The target is an anti-sigma factor antagonist from Lachnospiraceae.

Target sequence: MDNRVWVKDAVMTIRLPEEVDHFVADRLREEAGEILVERNVREVVFDFRKTVFMDSSGIGLVMGRFREMELIGGKVRAVHVGERMRRILVMSGVTRVIEVEEEKTWK

Starting minibinder sequence: MEEKAKKKLKEMIEKIEKAKSASEAFDEGIKYQEWFYKNGYDKLFEKLNKAFFNFTENFYKGQEAVKELARGLKEVYEEEN

Here is the predicted structure of the unmutated complex.
Amino acid sequence: MDNRVWVKDAVMTIRLPEEVDHFVADRLREEAGEILVERNVREVVFDFRKTVFMDSSGIGLVMGRFREMELIGGKVRAVHVGERMRRILVMSGVTRVIEVEEEKTWK
Amino acid sequence: MEEKAKKKLKEMIEKIEKAKSASEAFDEGIKYQEWFYKNGYDKLFEKLNKAFFNFTENFYKGQEAVKELARGLKEVYEEEN
Repeated sequence: MDNRVWVKDAVMTIRLPEEVDHFVADRLREEAGEILVERNVREVVFDFRKTVFMDSSGIGLVMGRFREMELIGGKVRAVHVGERMRRILVMSGVTRVIEVEEEKTWK
Repeated sequence: MEEKAKKKLKEMIEKIEKAKSASEAFDEGIKYQEWFYKNGYDKLFEKLNKAFFNFTENFYKGQEAVKELARGLKEVYEEEN
């Protein structure tokens, strides 16, 4: 219950850990899925501030939320994306449909 | 298409056809796309990235998605020759 998935003002935030592997992706998928059944969500935000690695399972999690939001005209965004993670998102093609905000390190 | 890029794309297609899982095909696809990007093949990279996004979008289909990716990459190869 700590703070990985939460909703405020119809925006669901998924705060990703340092590494997103199969086990992490499955758990987050379940948590987000339960919330989407119960709450009005118009936007999903993936917070990458701690994330330095994500495999294909993590990309699947992101694309799954995109498909669900697409069905209802909602949005998906990725925020606090570091340079390494941005390249992974670009090469996977995810940036074609998901807005990516790069990490603001200063100023 | 330059011979260097043609050879690299054939290599990419072969690796993806031989991939044992969608995860393996994903990893190979990332590596090859990065090569094209770093070597300045911007237009080819865009076409490859579009085909790869279709694979990413259908990742849950497992090996079927891998087959579709290989076919899409072959189409890019033929269009560029």

All structures here are predicted, and every verdict on binding is computed from them rather than measured.

## Glu46Tyr

With Glu46Tyr introduced, the binder's predicted affinity for the target falls sharply. Glu46, on the binder's third helix, forms a salt bridge and a backbone hydrogen bond with target Arg96. Tyrosine replaces the negative charge with a bulky neutral ring, and the mutant cannot be placed reliably on the target. Loss of the charge pair is a plausible cause. The starting sequence remains the working design.

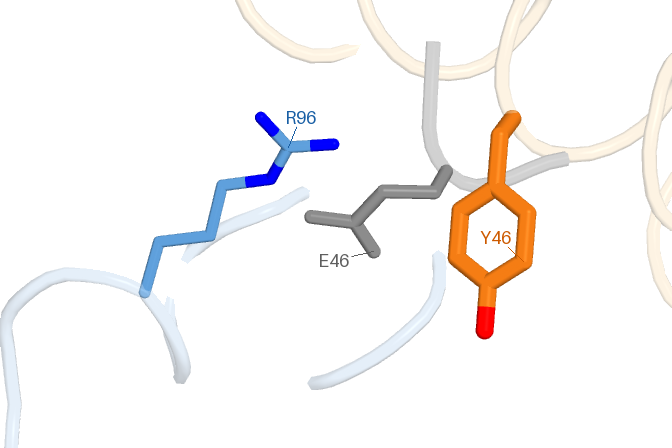
Glu46Tyr beside target Arg96, with the old side chain in gray, the new one in orange and the target in blue, as in all the close-ups. Here and below, any dashes link polar atoms that lie close in one sampled model; a bond that most other predictions lack is treated as absent in the text.

## Phe52Ser

Phe52Ser is predicted to weaken binding. The ring of Phe52, on the third helix, rests against target Ser92, whereas the small serine only grazes target Met91 and Ser92. Binder Ile30 also loses its contact with Ser92, which suggests that the ring both fills space and supports its neighbours. Phe52 stays.

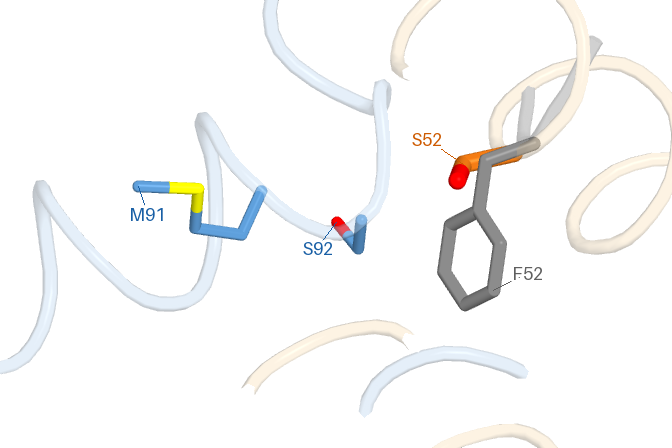
Phe52Ser with target Met91 and Ser92.

## Glu34Gln

If Glu34Gln is made, binding is predicted to be much poorer. Glu34, on the second helix, only brushes target Arg87 and Met91, yet the mutant has no dependable binding mode. Glutamine keeps the shape of glutamate and removes its charge, so attraction to Arg87 may matter, although such faint contacts do not explain the size of the effect. The mutation is dropped.

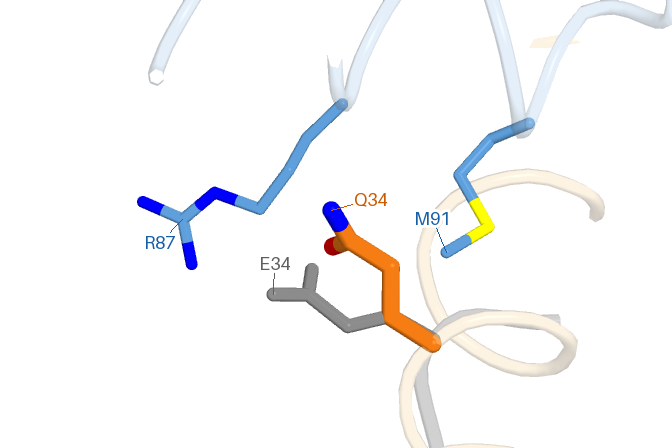
Glu34Gln, overlaid on the working design's pose, with target Arg87 and Met91.

## Ser23Arg

Introducing Ser23Arg greatly decreases the binder's modelled affinity. Ser23, on the second helix, hydrogen-bonds to target Ser56. With arginine in its place, the position of the binder becomes uncertain, so no new contacts can be assigned. A long, positively charged side chain may be hard to accommodate at this short polar contact. Ser23 is retained.

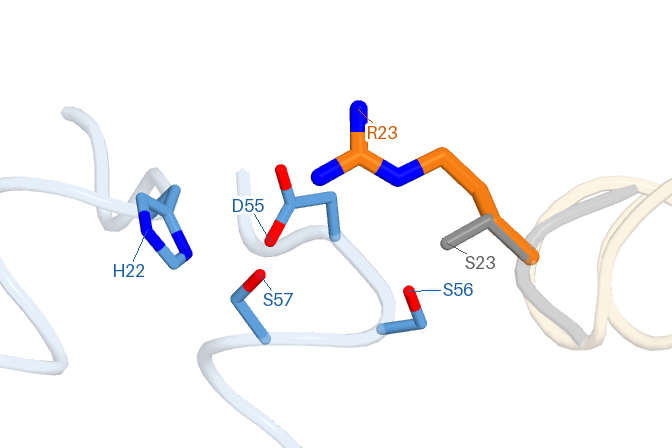
Ser23Arg, overlaid on the working design's pose, with target His22, Asp55, Ser56 and Ser57.

## Asn49His

Asn49His merits a look because it is predicted to impair binding severely. From the third helix, Asn49 hydrogen-bonds to the backbone of target Val90 and Met91, and to target Arg96. The histidine mutant yields no trustworthy complex. Backbone groups have little freedom to adjust to a new partner, so the ring probably cannot reproduce the geometry of the small amide. The working design keeps Asn49.

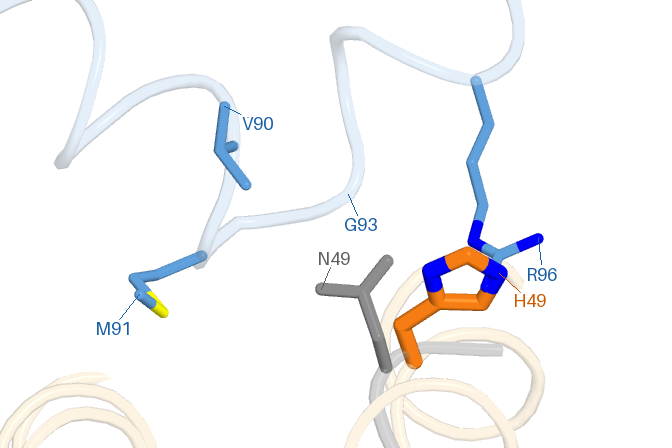
Asn49His, overlaid on the working design's pose, with target Val90, Met91, Gly93 and Arg96.

## Ile30Phe

Against the working design, the Ile30Phe mutant ranks far lower for predicted binding. Ile30, on the second helix, lies against target Met91 and Ser92. Phenylalanine is also hydrophobic, but the mutant finds no convincing fit to the target. The site appears to select for shape, and a broad, rigid ring may crowd a space that suits a compact branched chain. Ile30 stays.

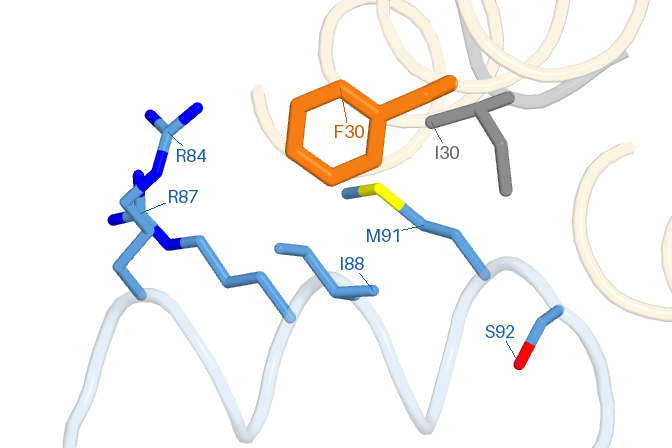
Ile30Phe with target Arg84, Arg87, Ile88, Met91 and Ser92.

## Phe45Lys

With Phe45Lys in place, computed affinity drops steeply. Phe45, on the third helix, presses against target Met91, while lysine makes no lasting contact with the target. Binder Glu34 now meets Met91, but Asn49 loses its hydrogen bond to that residue's backbone, Ser23 its bond to target Ser56, and Phe52 its contact with target Ser92. Removing hydrophobic cover from the methionine seems to unsettle the wider interface. The mutant is set aside.

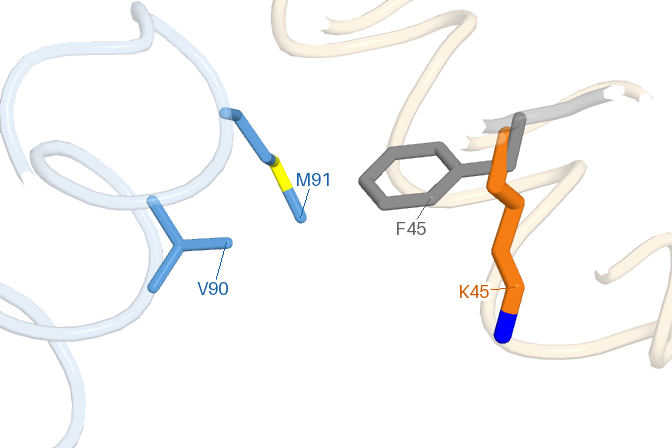
Phe45Lys with target Val90 and Met91.

## Met12Phe

Met12Phe is predicted to strengthen binding. Position 12 lies on the binder's first helix, and neither side chain touches the target consistently, so the contacts do not explain the gain. One possibility is that phenylalanine improves the binder's internal packing and steadies the helices that face the target. The mutation enters the working design.

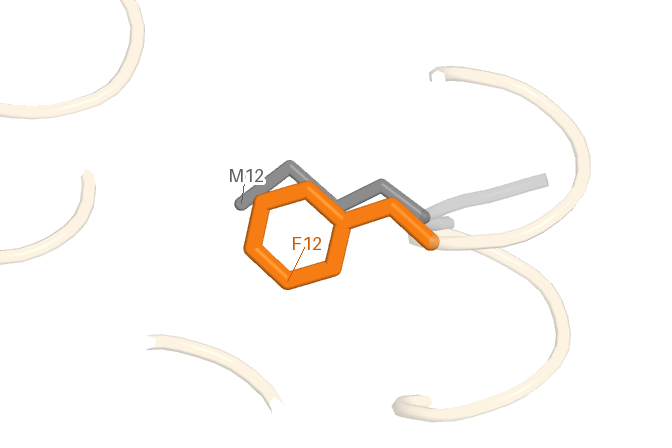
Met12Phe, with no target residue near enough to be drawn.

## Ile30Asn

If Ile30Asn is made, much poorer binding is expected. Asparagine is fairly close to isoleucine in size, but it puts a polar amide where hydrocarbon meets target Met91 and Ser92, and the mutant cannot be positioned with any certainty. Taken with Ile30Phe, this suggests that the position needs a side chain both nonpolar and compact. Isoleucine is kept.

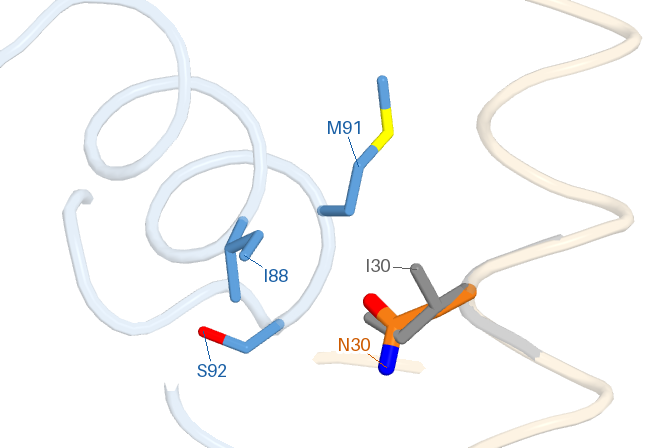
Ile30Asn, overlaid on the working design's pose, with target Ile88, Met91 and Ser92.

## Phe45Tyr

Introducing Phe45Tyr decreases the binder's predicted affinity. Where phenylalanine sits closely on target Met91, tyrosine only skims Val90 and Met91. A new contact between binder Tyr60 and target Arg67 does not make up the difference. The site seems to prefer a wholly nonpolar group, with a hydroxyl costing less than the change to lysine. Phe45 remains.

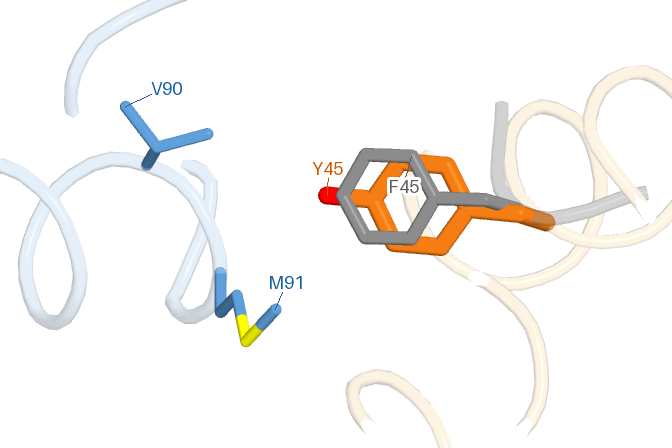
Phe45Tyr with target Val90 and Met91.

## Lys50Asp

Lys50Asp is of interest because it impairs modelled binding. Lys50, on the third helix, has only a glancing contact with target Arg96 in the working design. Aspartate forms a salt bridge with that arginine, but the bridge from binder Glu46 disappears. The acids apparently compete for the same partner, so an attractive new pairing need not be a net gain. The mutation is not carried forward.

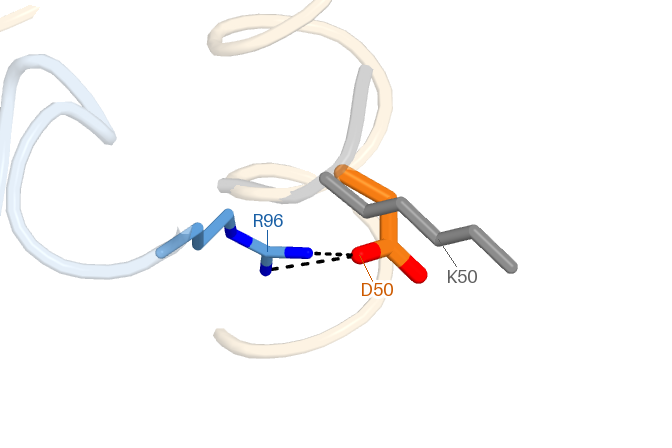
Lys50Asp with target Arg96.

## Ser23His

Compared with the working design, the Ser23His mutant ranks about equally for predicted binding. Histidine preserves the hydrogen bond that serine makes to target Ser56. There is thus room for something larger than serine, and the difficulty with arginine more likely lies in its length or charge. With no clear gain, Ser23 stays.

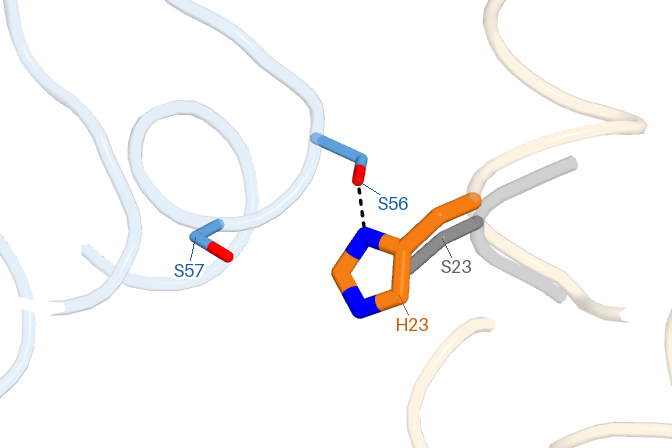
Ser23His with target Ser56 and Ser57.

## Phe26Trp

With Phe26Trp introduced, predicted affinity holds roughly steady. Phe26, on the second helix, lies across target Ser56, Ile59 and Ser92. Tryptophan keeps these contacts and extends to target Asp55. Phenylalanine probably covers the useful surface already, and extra ring area beside a carboxylate may offer little. The working design retains Phe26.

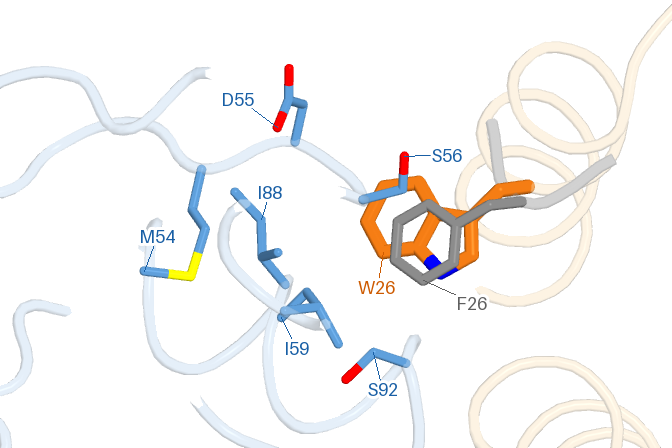
Phe26Trp with target Met54, Asp55, Ser56, Ile59, Ile88 and Ser92.

## Glu57Tyr

The calculations indicate that Glu57Tyr strengthens binding. Glu57, on the third helix, engages target Arg67 only through a backbone hydrogen bond. Tyrosine keeps that bond, lays its ring against target Met63, Phe66 and Arg67, and hydrogen-bonds to target Glu70. Binder Tyr60 also settles against Arg67. The gain plausibly comes from matching an aromatic ring with a polar tip to a largely hydrophobic patch with an acidic edge. Tyr57 joins Phe12 in the working design.

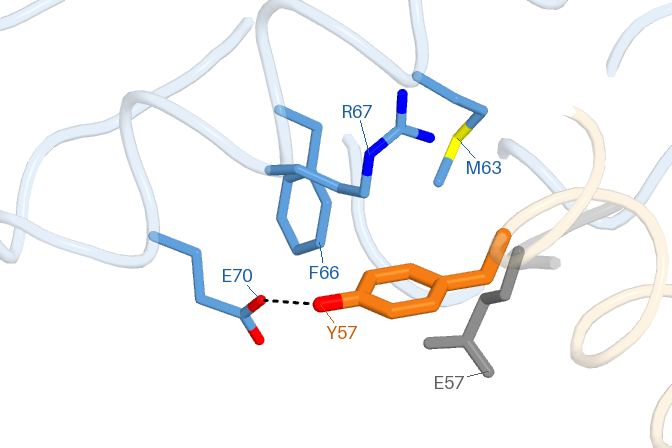
Glu57Tyr with target Met63, Phe66, Arg67 and Glu70.

## Tyr57Lys

If Tyr57Lys is made, binding is expected to be poorer. The backbone hydrogen bond to target Arg67 survives, but the packing against Met63, Phe66 and Arg67 is lost, as is the bond to Glu70. Lysine could in principle pair with that glutamate, yet no salt bridge appears. Binder Phe53 gains a contact with target Val94 without offsetting the loss. The result supports a direct role for the tyrosine side chain, which is kept.

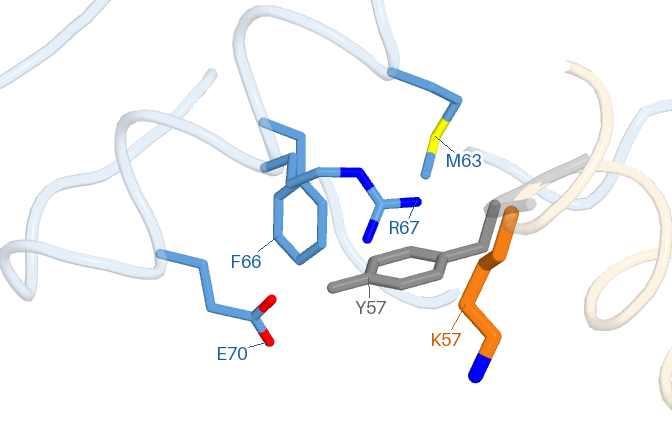
Tyr57Lys with target Met63, Phe66, Arg67 and Glu70.

## Phe59Met

Introducing Phe59Met increases the binder's computed affinity. Phe59, on the third helix, contacts only target Ser56, while methionine reaches target Ile59 as well. A flexible, unbranched chain can presumably follow this surface more closely than a rigid ring, making better hydrophobic contact with less bulk. Met59 is adopted alongside Phe12 and Tyr57.

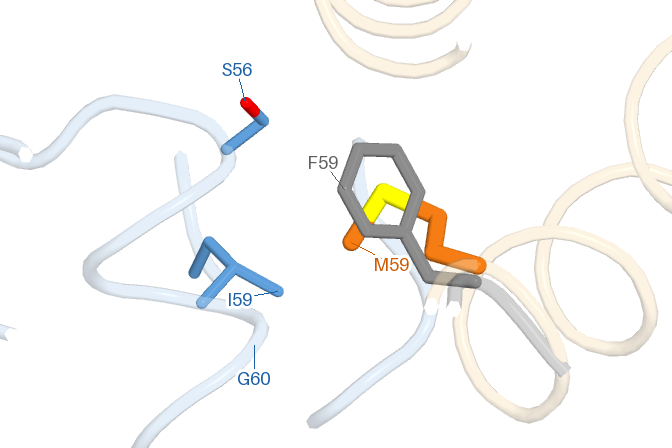
Phe59Met with target Ser56, Ile59 and Gly60.

## Asn49Arg

Asn49Arg deserves attention because it is expected to impair binding greatly. The asparagine's hydrogen bonds to target Val90, Met91 and Arg96 give way to simple packing against Val90, and the new positive charge sits close to Arg96. Elsewhere, binder Gln33 no longer packs against Met91, Glu46 loses its backbone bond to Arg96, and Glu34 loses a salt bridge that it makes with target Arg87 in the working design. As with histidine, the likely problem is loss of a closely fitted amide, here compounded by repulsion. Asn49 stays.

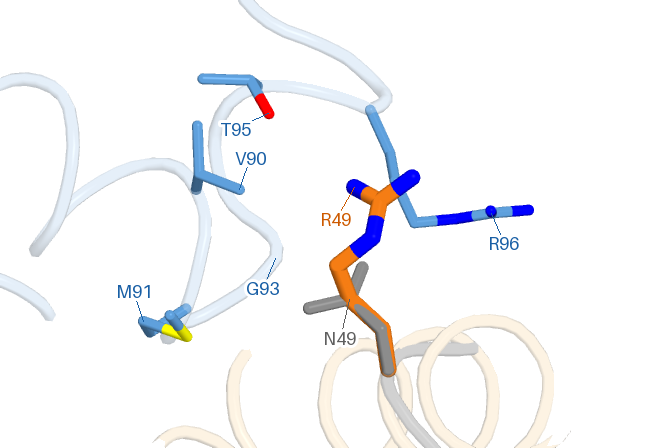
Asn49Arg with target Val90, Met91, Gly93, Thr95 and Arg96.

## Glu46Asp

Set against the working design, the Glu46Asp mutant ranks about the same for predicted binding. Aspartate is shorter by a methylene group, but it keeps both the salt bridge and the backbone hydrogen bond with target Arg96. Read beside Glu46Tyr, this suggests that the negative charge matters more than the exact length of the chain carrying it. The working design keeps Glu46.

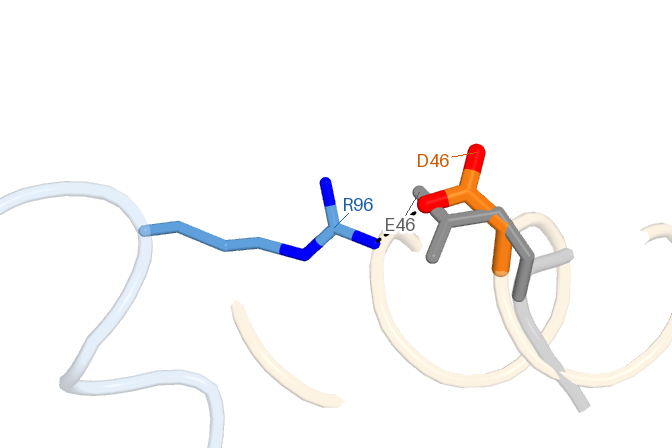
Glu46Asp with target Arg96.

## Tyr60Phe

With Tyr60Phe introduced, modelled affinity is essentially unchanged. Either ring, projecting from the third helix, leans on target Arg67, so the hydroxyl appears dispensable. The salt bridge between binder Glu34 and target Arg87 is lost at no evident cost, which cautions against explaining the Glu34Gln result by that bridge alone. Tyr60 is retained.

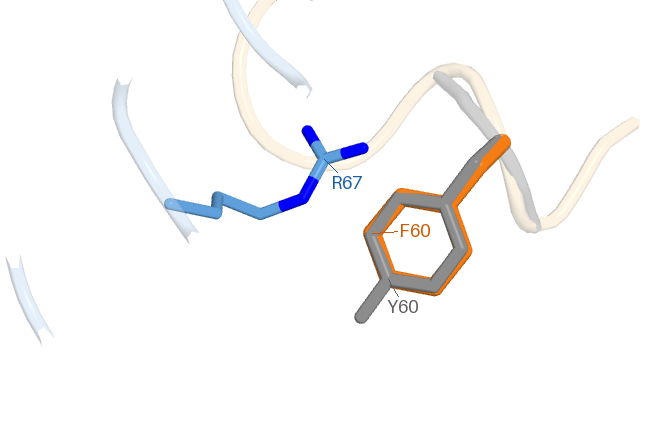
Tyr60Phe with target Arg67.

## The final design and the target's preferences

The best design of the series carries Met12Phe, Glu57Tyr and Phe59Met. It ranks far above the starting sequence for predicted binding, and its interface is modelled with confidence.

Final sequence: MEEKAKKKLKEFIEKIEKAKSASEAFDEGIKYQEWFYKNGYDKLFEKLNKAFFNFTYNMYKGQEAVKELARGLKEVYEEEN

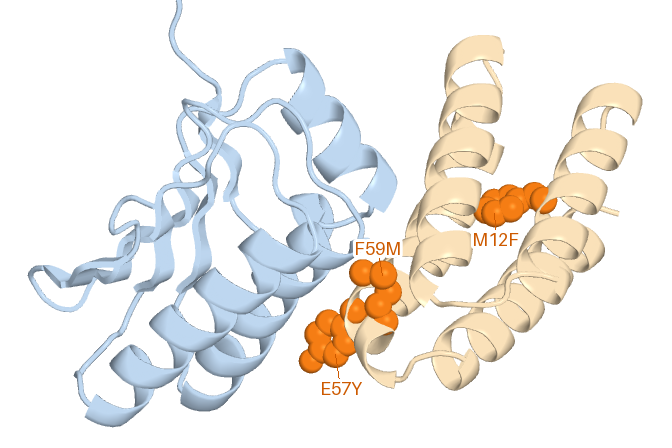
The whole final complex, with the target in pale blue, the binder in pale orange and the side chains that differ from the start as orange spheres.

The predictions favor a binder whose second and third helices fit closely around target Met91 and Ser92, with a compact hydrophobic chain at binder position 30 and nonpolar rings at 45 and 52. Beside this cluster, they favor asparagine at 49 to hydrogen-bond to the target's backbone, and either acid at 46 to pair with target Arg96. Glutamate is preferred to glutamine at 34, and phenylalanine to methionine at 12, although the contacts do not settle why.

Near target Ser56 and Ile59, the favored binder residues are serine or histidine at 23, phenylalanine or tryptophan at 26, and a flexible methionine at 59. The patch formed by target Met63, Phe66, Arg67 and Glu70 suits tyrosine at 57, with tyrosine or phenylalanine alongside at 60. Binder Gln33, Tyr37, Phe53 and Thr56 also line the interface, but their preferences are untested.

The changes to avoid, on these predictions, are polar groups at 30, 45 or 52, a bulky ring at 30 or 46, histidine or arginine at 49, arginine at 23, a charged chain in place of Tyr57, and a second acid at 50 that may compete for target Arg96.